The target is a jacalin-type lectin domain-containing protein from Centaurea solstitialis.

Target sequence: MQQHIKVRVPFTAYGIKWDEVGNSEIVQILISYGKSTINSIQFVYAEKYGVRLSKVFGEPSGFNFKPVSFDYPSERLTSVSGKYSSEGCGYPRLTTLTLCTNKRNYGPFGTFEGRTSHDFNYEFGARGFGGFHGSVWNKSICCIGVYFKPVDKLNPVKDEVD

Starting minibinder sequence: MKSEKEALIEIIELMIELVKTGDASLAKEIEDSLSNFSREFSESPAEVLLLGQIYAPIMFNRSIKDEKRKQKSADKLIARLEKLKNEIKQ

Backbone model:
Amino acid sequence: MQQHIKVRVPFTAYGIKWDEVGNSEIVQILISYGKSTINSIQFVYAEKYGVRLSKVFGEPSGFNFKPVSFDYPSERLTSVSGKYSSEGCGYPRLTTLTLCTNKRNYGPFGTFEGRTSHDFNYEFGARGFGGFHGSVWNKSICCIGVYFKPVDKLNPVKDEVD
Amino acid sequence: MKSEKEALIEIIELMIELVKTGDASLAKEIEDSLSNFSREFSESPAEVLLLGQIYAPIMFNRSIKDEKRKQKSADKLIARLEKLKNEIKQ
């Protein structure tokens, strides 16, 4: 039995968690964002006869909205990166998000021009992207993480990667 | 100046035309129009999200290789878009 490998965020996540493990076939990501916030995110997955939408995580607000559409199936995520900061809110919160594929980069969504941030970058190699997870606090995305796809049966599954 | 309703209807009409024609330039025009709508009518985030959600299966339809399935999907998308346009005109 193979398990997806969860990549934890580098701190104790604030807010109510959500988990989209195993949903690797992304055709679109719907993002609303402000200056230093990701207000909402919704994933759109390919299925045999159409698409399936995730729940909307966070609350759509503000005036920036982007439907990030991939050239499915040839375009796939190669990295997910961004910044966390506690400036102005007292807890680590996602301030910027960048999505890179084998074809192009999308974003950055949101900006951060404060003094301190914690940067992250998740790169997908041979194992590939295995889905997102994250949390919502105060109506916006607090943190976001990823899964890697399961490993071959000769290499026992590990639960977490930093 | 266009009203919120007029702006929404124009985006829906572009979406219908994209489904009918497959014209790649309409995809960029729709995405630009959604961004502009979001900026101009920032008090209406639910409406722009709804159009984004409908835009997703429109873009996916372009990848369907079975011509009968593609046409059936297109017909359903057009019907959904026409219904939404009529509801907004209320």

Every structure and binding effect described here is predicted by computation, not measured.

What follows from changing the binder's Ile12 to Val, Ser38 to Gly and Val48 to Leu? Ile12 in helix 1 has no steady contact, Ser38 in helix 2 grazes target Gly62 through Phe65, and Val48 in helix 3 packs on Phe65. Predicted affinity decreases sharply, so the starting design remains the baseline, the best so far. Leu48 adds contact with Gly62, but Gly38 touches less and may loosen its helix.

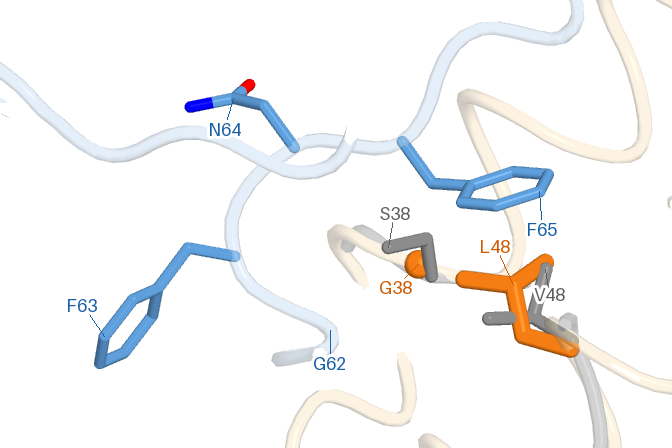
Ser38 to Gly and Val48 to Leu by target Gly62 through Phe65, with old side chains gray, new ones orange and target residues blue. In every panel, a dashed line is a polar contact in that particular model; the text counts only contacts that most of the models share.

How do Arg39 to Gln and Ser42 to Pro fare? Arg39 in helix 2 skims target Phe63, while Ser42 in the following loop packs on it. The pair is predicted to be beneficial and enters the baseline. Gln39 hydrogen-bonds to target Asn64 and pairs backbones with Phe63, plausibly anchoring the helix. Pro42 only brushes Gly62, and binder Glu31 gains contacts with target Pro67 and Ser69.

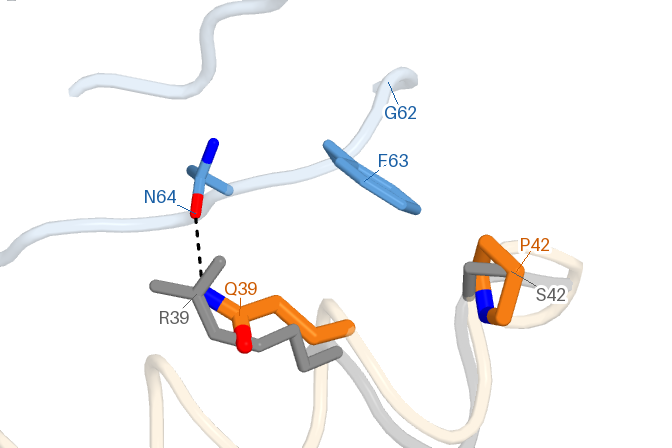
Arg39 to Gln and Ser42 to Pro beside target Gly62, Phe63 and Asn64.

What about Asp32 to Glu with Gln39 to His, both in helix 2? Asp32 has no steady partner, whereas Gln39 bonds to target Phe63 and Asn64. This round is far inferior by the score and is dropped. Glu32 finds no partner either, and His39 loses both bonds, perhaps because its ring cannot match glutamine's flexible amide.

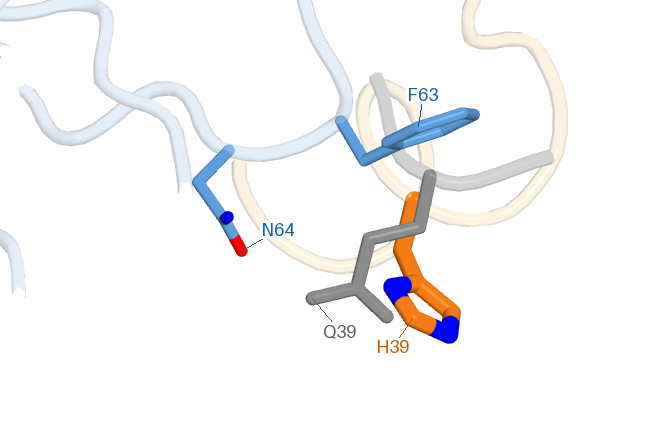
Gln39 to His near target Phe63 and Asn64.

Suppose the substitutions are Glu31 to Asp, Pro45 to Val and Gly52 to Ala? Glu31 meets target Pro67 and Ser69. In helix 3, Pro45 rests on target Pro60 and Ser61, and Gly52 lies lightly against Gln28, Leu30 and Phe65. They are predicted to be very harmful and are discarded. The binder has no reliable placement, leaving the cause unclear.

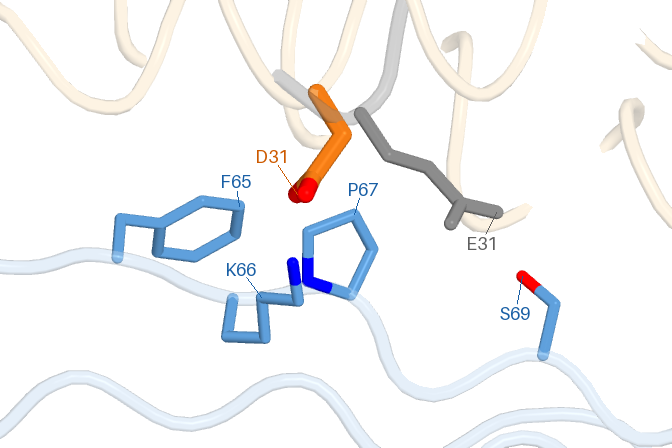
Glu31 to Asp, laid onto the baseline's pose, by target Phe65, Pro67 and Ser69.

Where do Val48 to Pro, Met59 to Lys and Arg69 to Glu lead? Val48 packs on target Phe65, Met59 in helix 3 grazes Gln28 and Ser69, and Arg69 in helix 4 leans on Tyr49. Predicted affinity increases, and all three join the baseline. Pro48 and Glu69 keep the old partners, while Lys59 packs on target Ser69 and forms a salt bridge with Asp71. That charge pairing is a likely contributor, though it is not tested alone.

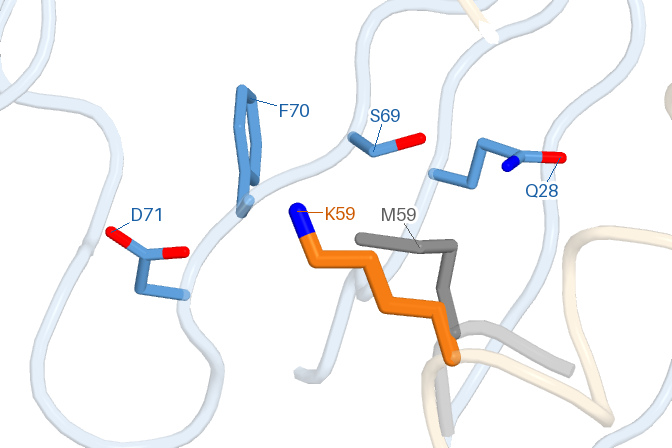
Met59 to Lys among target Gln28, Ser69, Phe70 and Asp71.

What happens with Glu31 to Val, Leu49 to Arg and Gly52 to Asn? Glu31 touches target Pro67 and Ser69, Leu49 in helix 3 nestles among Leu30, Val56, Pro60 and Phe65, and Gly52 skims Gln28 and Leu30. The set is predicted to be strongly deleterious, and the baseline stands. No dependable pose emerges. Arginine's charge may suit that nonpolar patch poorly, and asparagine may crowd the surface.

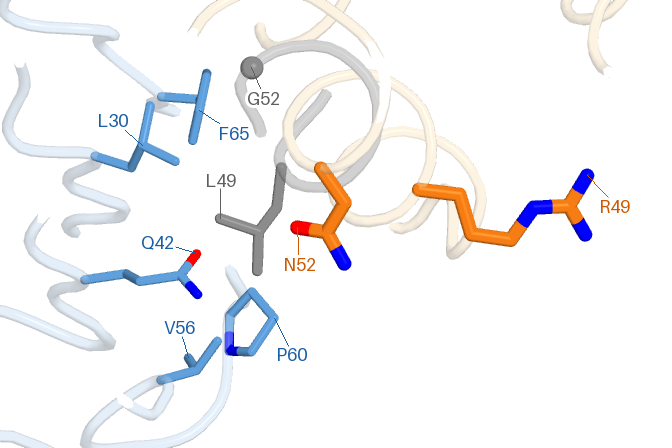
Leu49 to Arg and Gly52 to Asn, laid onto the baseline's pose, near target Leu30, Val56, Pro60 and Phe65.

What comes of Lys28 to Pro and Ser63 to Thr? Lys28 in helix 2 makes no lasting contact, and Ser63 in helix 3 brushes target Tyr72. The variant is superior by the score and becomes the baseline. Neither position changes partners, although binder Lys59 gains a hydrogen bond to the backbone of target Ser69. The local contacts do not explain the improvement.

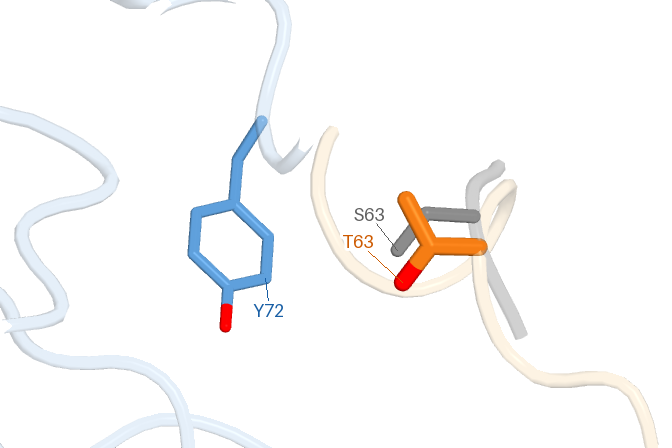
Ser63 to Thr beside target Tyr72.

How does helix 3 take Gln53 to Leu, Pro57 to Trp and Phe60 to Trp? Gln53 bonds to target Gln42 and packs on Leu53, Pro57 covers Val51, and Phe60 sits among Val27, Ala46, Tyr49, Gly50, Val51 and Tyr72. Predicted affinity decreases steeply, and none is kept. The complex is too uncertain to interpret, though two tryptophans may be too bulky, and leucine's side chain cannot hydrogen-bond.

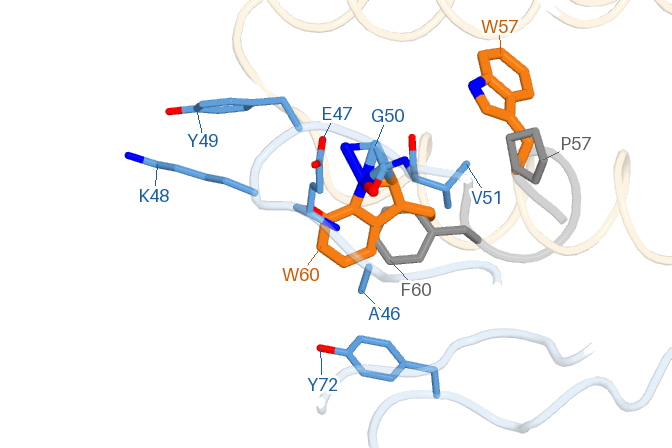
Phe60 to Trp and Pro57 to Trp near target Ala46 through Val51 and Tyr72.

What do Leu49 to Ile and Lys59 to Met do? Leu49 fills the nonpolar patch around target Leu30, while Lys59 bonds to Ser69 and Asp71. Together they are predicted to be very harmful and are set aside. Ile49 holds target Pro60 and Phe65 but misses Leu30 and Val56, and uncharged Met59 merely grazes Ser69. Either loss could matter.

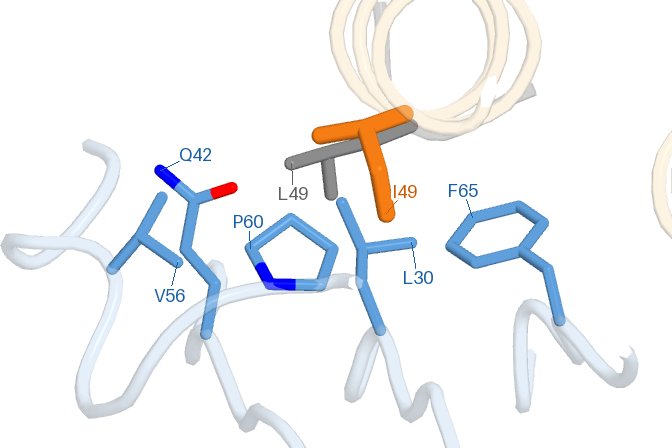
Leu49 to Ile by target Leu30, Val56, Pro60 and Phe65.

And Leu34 to Phe with Gln39 to Met? Leu34 in helix 2 lies on target Phe65 and Pro67, and Gln39 bonds to Phe63 and Asn64. By the score the pair is far inferior, leaving the baseline unchanged. Phe34 keeps both partners, but Met39 retains only the backbone pairing, and binder Lys59 loses its bonds to target Ser69. The missing amide is a plausible cause.

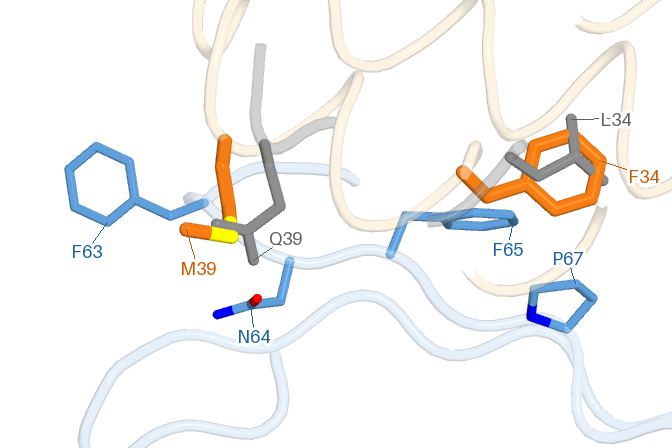
Gln39 to Met and Leu34 to Phe along target Phe63, Asn64, Phe65 and Pro67.

What if the round brings Asp32 to Ala, Ala56 to Gln and Glu69 to Arg? Asp32 brushes target Lys66, Ala56 in helix 3 fits against Gln28 and Val44, and Glu69 rests on Tyr49. The prediction is strongly deleterious, so none is retained. No trustworthy pose results. The baseline earlier docked with Arg69, so crowding by Gln56 seems a likelier suspect.

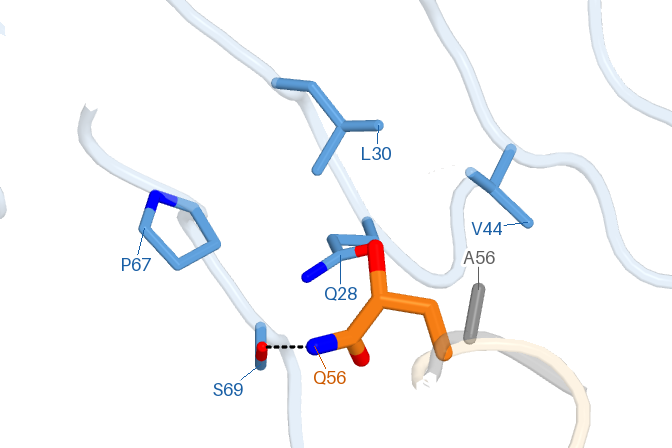
Ala56 to Gln near target Gln28, Leu30 and Val44.

What is the effect of Pro57 to Arg and Phe60 to Tyr? Pro57 touches target Val51, and Phe60 occupies the pocket reaching from Val27 to Tyr72. Predicted affinity decreases, and the baseline holds. Arg57 still meets Val51. Tyr60 bonds to the backbone of target Lys48 and Gly50 but leaves Val27, Ala46 and Tyr72, suggesting that its hydroxyl costs nonpolar packing.

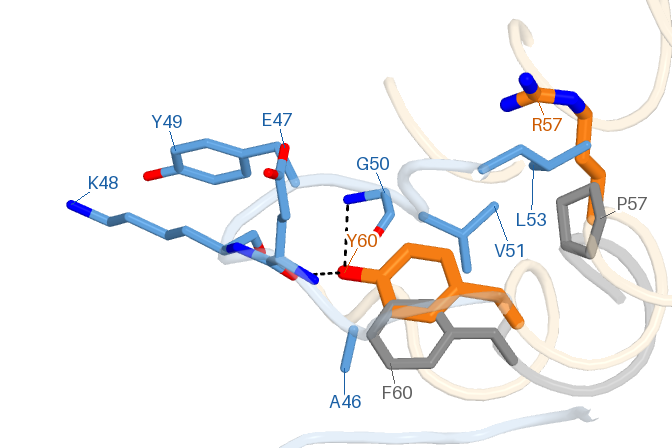
Phe60 to Tyr and Pro57 to Arg beside target Ala46 through Val51.

How about Leu49 to Tyr and Lys59 to Tyr? Leu49 packs on target Leu30, Val56, Pro60 and Phe65, and Lys59 engages Ser69 and Asp71. The round is predicted to be very harmful and is not adopted. Tyr49 adds hydrogen bonds to target Leu30, Ser40 and Gln42, and Tyr59 reaches Val27 and Phe70. However, the salt bridge is gone and binder Ala56 loses target Gln28, so the rings may displace the helix.

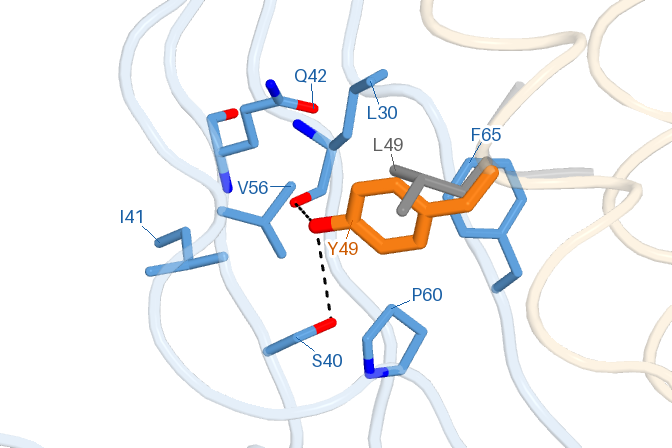
Leu49 to Tyr among target Leu30, Ser40, Gln42, Val56, Pro60 and Phe65.

What results from Leu49 to Ala and Phe60 to Leu? The old residues fill the nonpolar sites around target Leu30 and Val51, respectively. The variant is far inferior by the score and goes no further. Its docking is uncertain, probably because smaller side chains leave both sites underfilled.

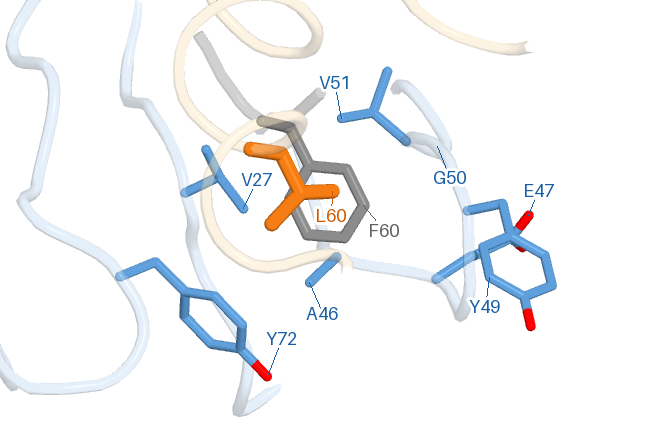
Phe60 to Leu by target Val27, Ala46, Tyr49, Val51 and Tyr72.

How do Tyr55 to Val and Phe60 to Tyr combine? Tyr55 in helix 3 skims target Gln28 and Ser69, while Phe60 sits in its pocket by Val51. They are predicted to be deleterious, and the baseline stays. Val55 grazes only Gln28. Tyr60 bonds to the target's Gly50 backbone but packs only on Tyr49 and Gly50, again suggesting a poorer fit.

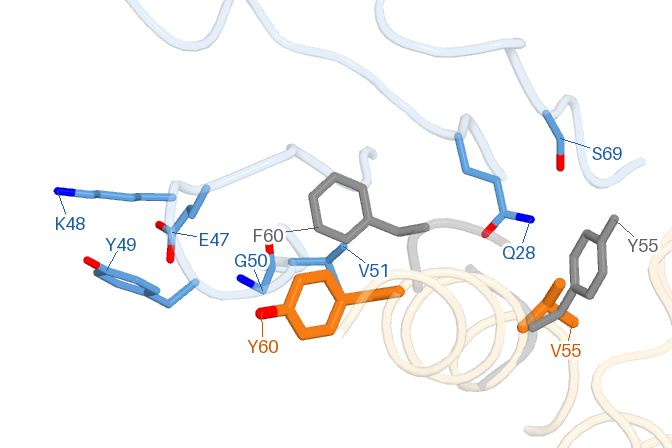
Phe60 to Tyr and Tyr55 to Val near target Gln28, Tyr49, Gly50 and Ser69.

What do Asp32 to Ala and Gln53 to Glu bring? Asp32 lightly touches target Lys66, and Gln53 meets target Gln42 and Leu53. A large decrease in predicted affinity rules the pair out. Glu53 keeps those partners, Ala32 has none, and binder Gln39 loses side-chain bonds to target Phe63 and Asn64. Burying a charge at position 53 may be costly, but both rounds containing Ala32 fare badly.

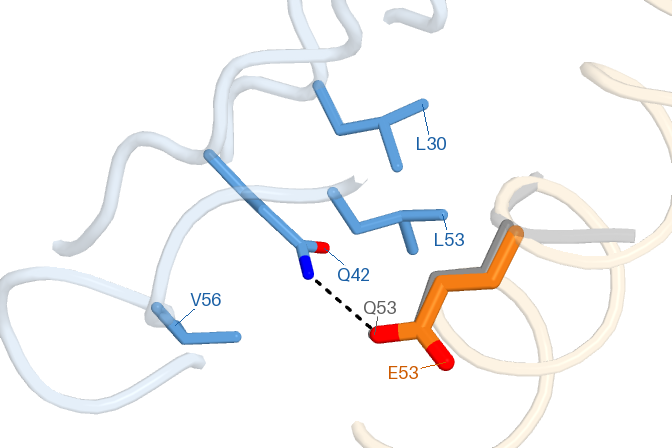
Gln53 to Glu among target Leu30, Gln42, Leu53 and Val56.

What becomes of Ala56 to Ser with Asp66 to Leu? Ala56 packs on target Gln28 and Val44, and Asp66, in a binder loop, brushes Tyr49. This is predicted to be very harmful, so the baseline is kept. Ser56 bonds to Gln28 and Leu66 packs on Tyr49, but binder Leu34, Gln39 and Lys59 each lose a contact, hinting at an unfavorable shift.

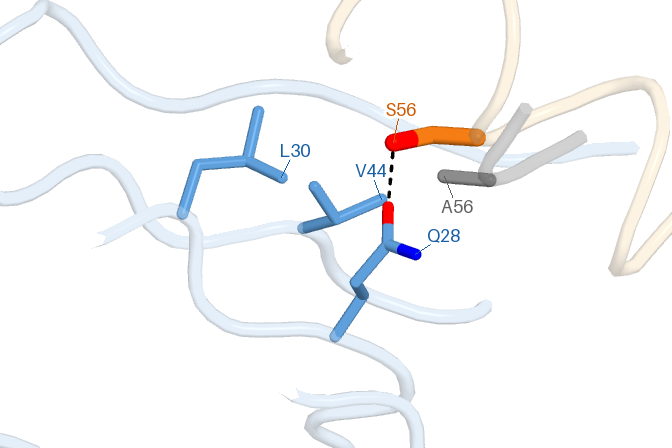
Ala56 to Ser by target Gln28, Leu30 and Val44.

The best design overall comes from round seven and is far superior to the start by the score. It carries Lys28 to Pro, Arg39 to Gln, Ser42 to Pro, Val48 to Pro, Met59 to Lys, Ser63 to Thr and Arg69 to Glu.

Its sequence: MKSEKEALIEIIELMIELVKTGDASLAPEIEDSLSNFSQEFPESPAEPLLLGQIYAPIKFNRTIKDEKEKQKSADKLIARLEKLKNEIKQ

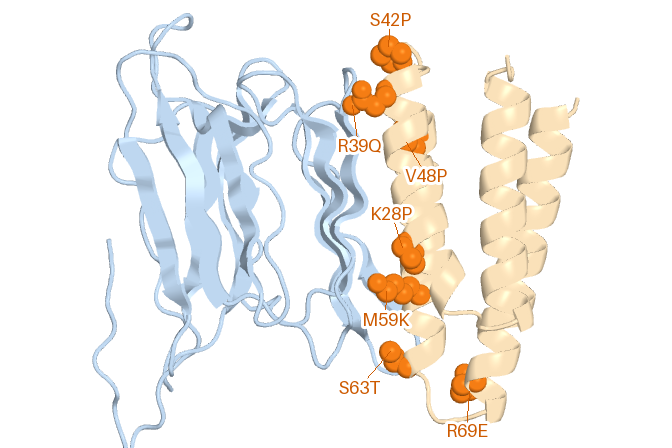
The final complex, with the target pale blue, the binder pale orange and side chains that differ from the start as orange spheres.

What does this target want from a binder? With the caution that every substitution is tested in company, the predictions favor two nonpolar anchors on helix 3: Leu49 against target Leu30, Val56, Pro60 and Phe65, and Phe60 in the pocket lined by target Val27, Val51 and Tyr72. Between them, they favor small Gly52 and Ala56, and a neutral amide at 53 facing target Gln42. At the edges, they favor Gln39 bonding to target Phe63 and Asn64, and positively charged Lys59 beside target Ser69 and Asp71. They argue against resizing the anchors, putting charged or hydroxyl-bearing side chains in their place, crowding the small positions, or trading the polar bonds at 39 and 59 for extra packing.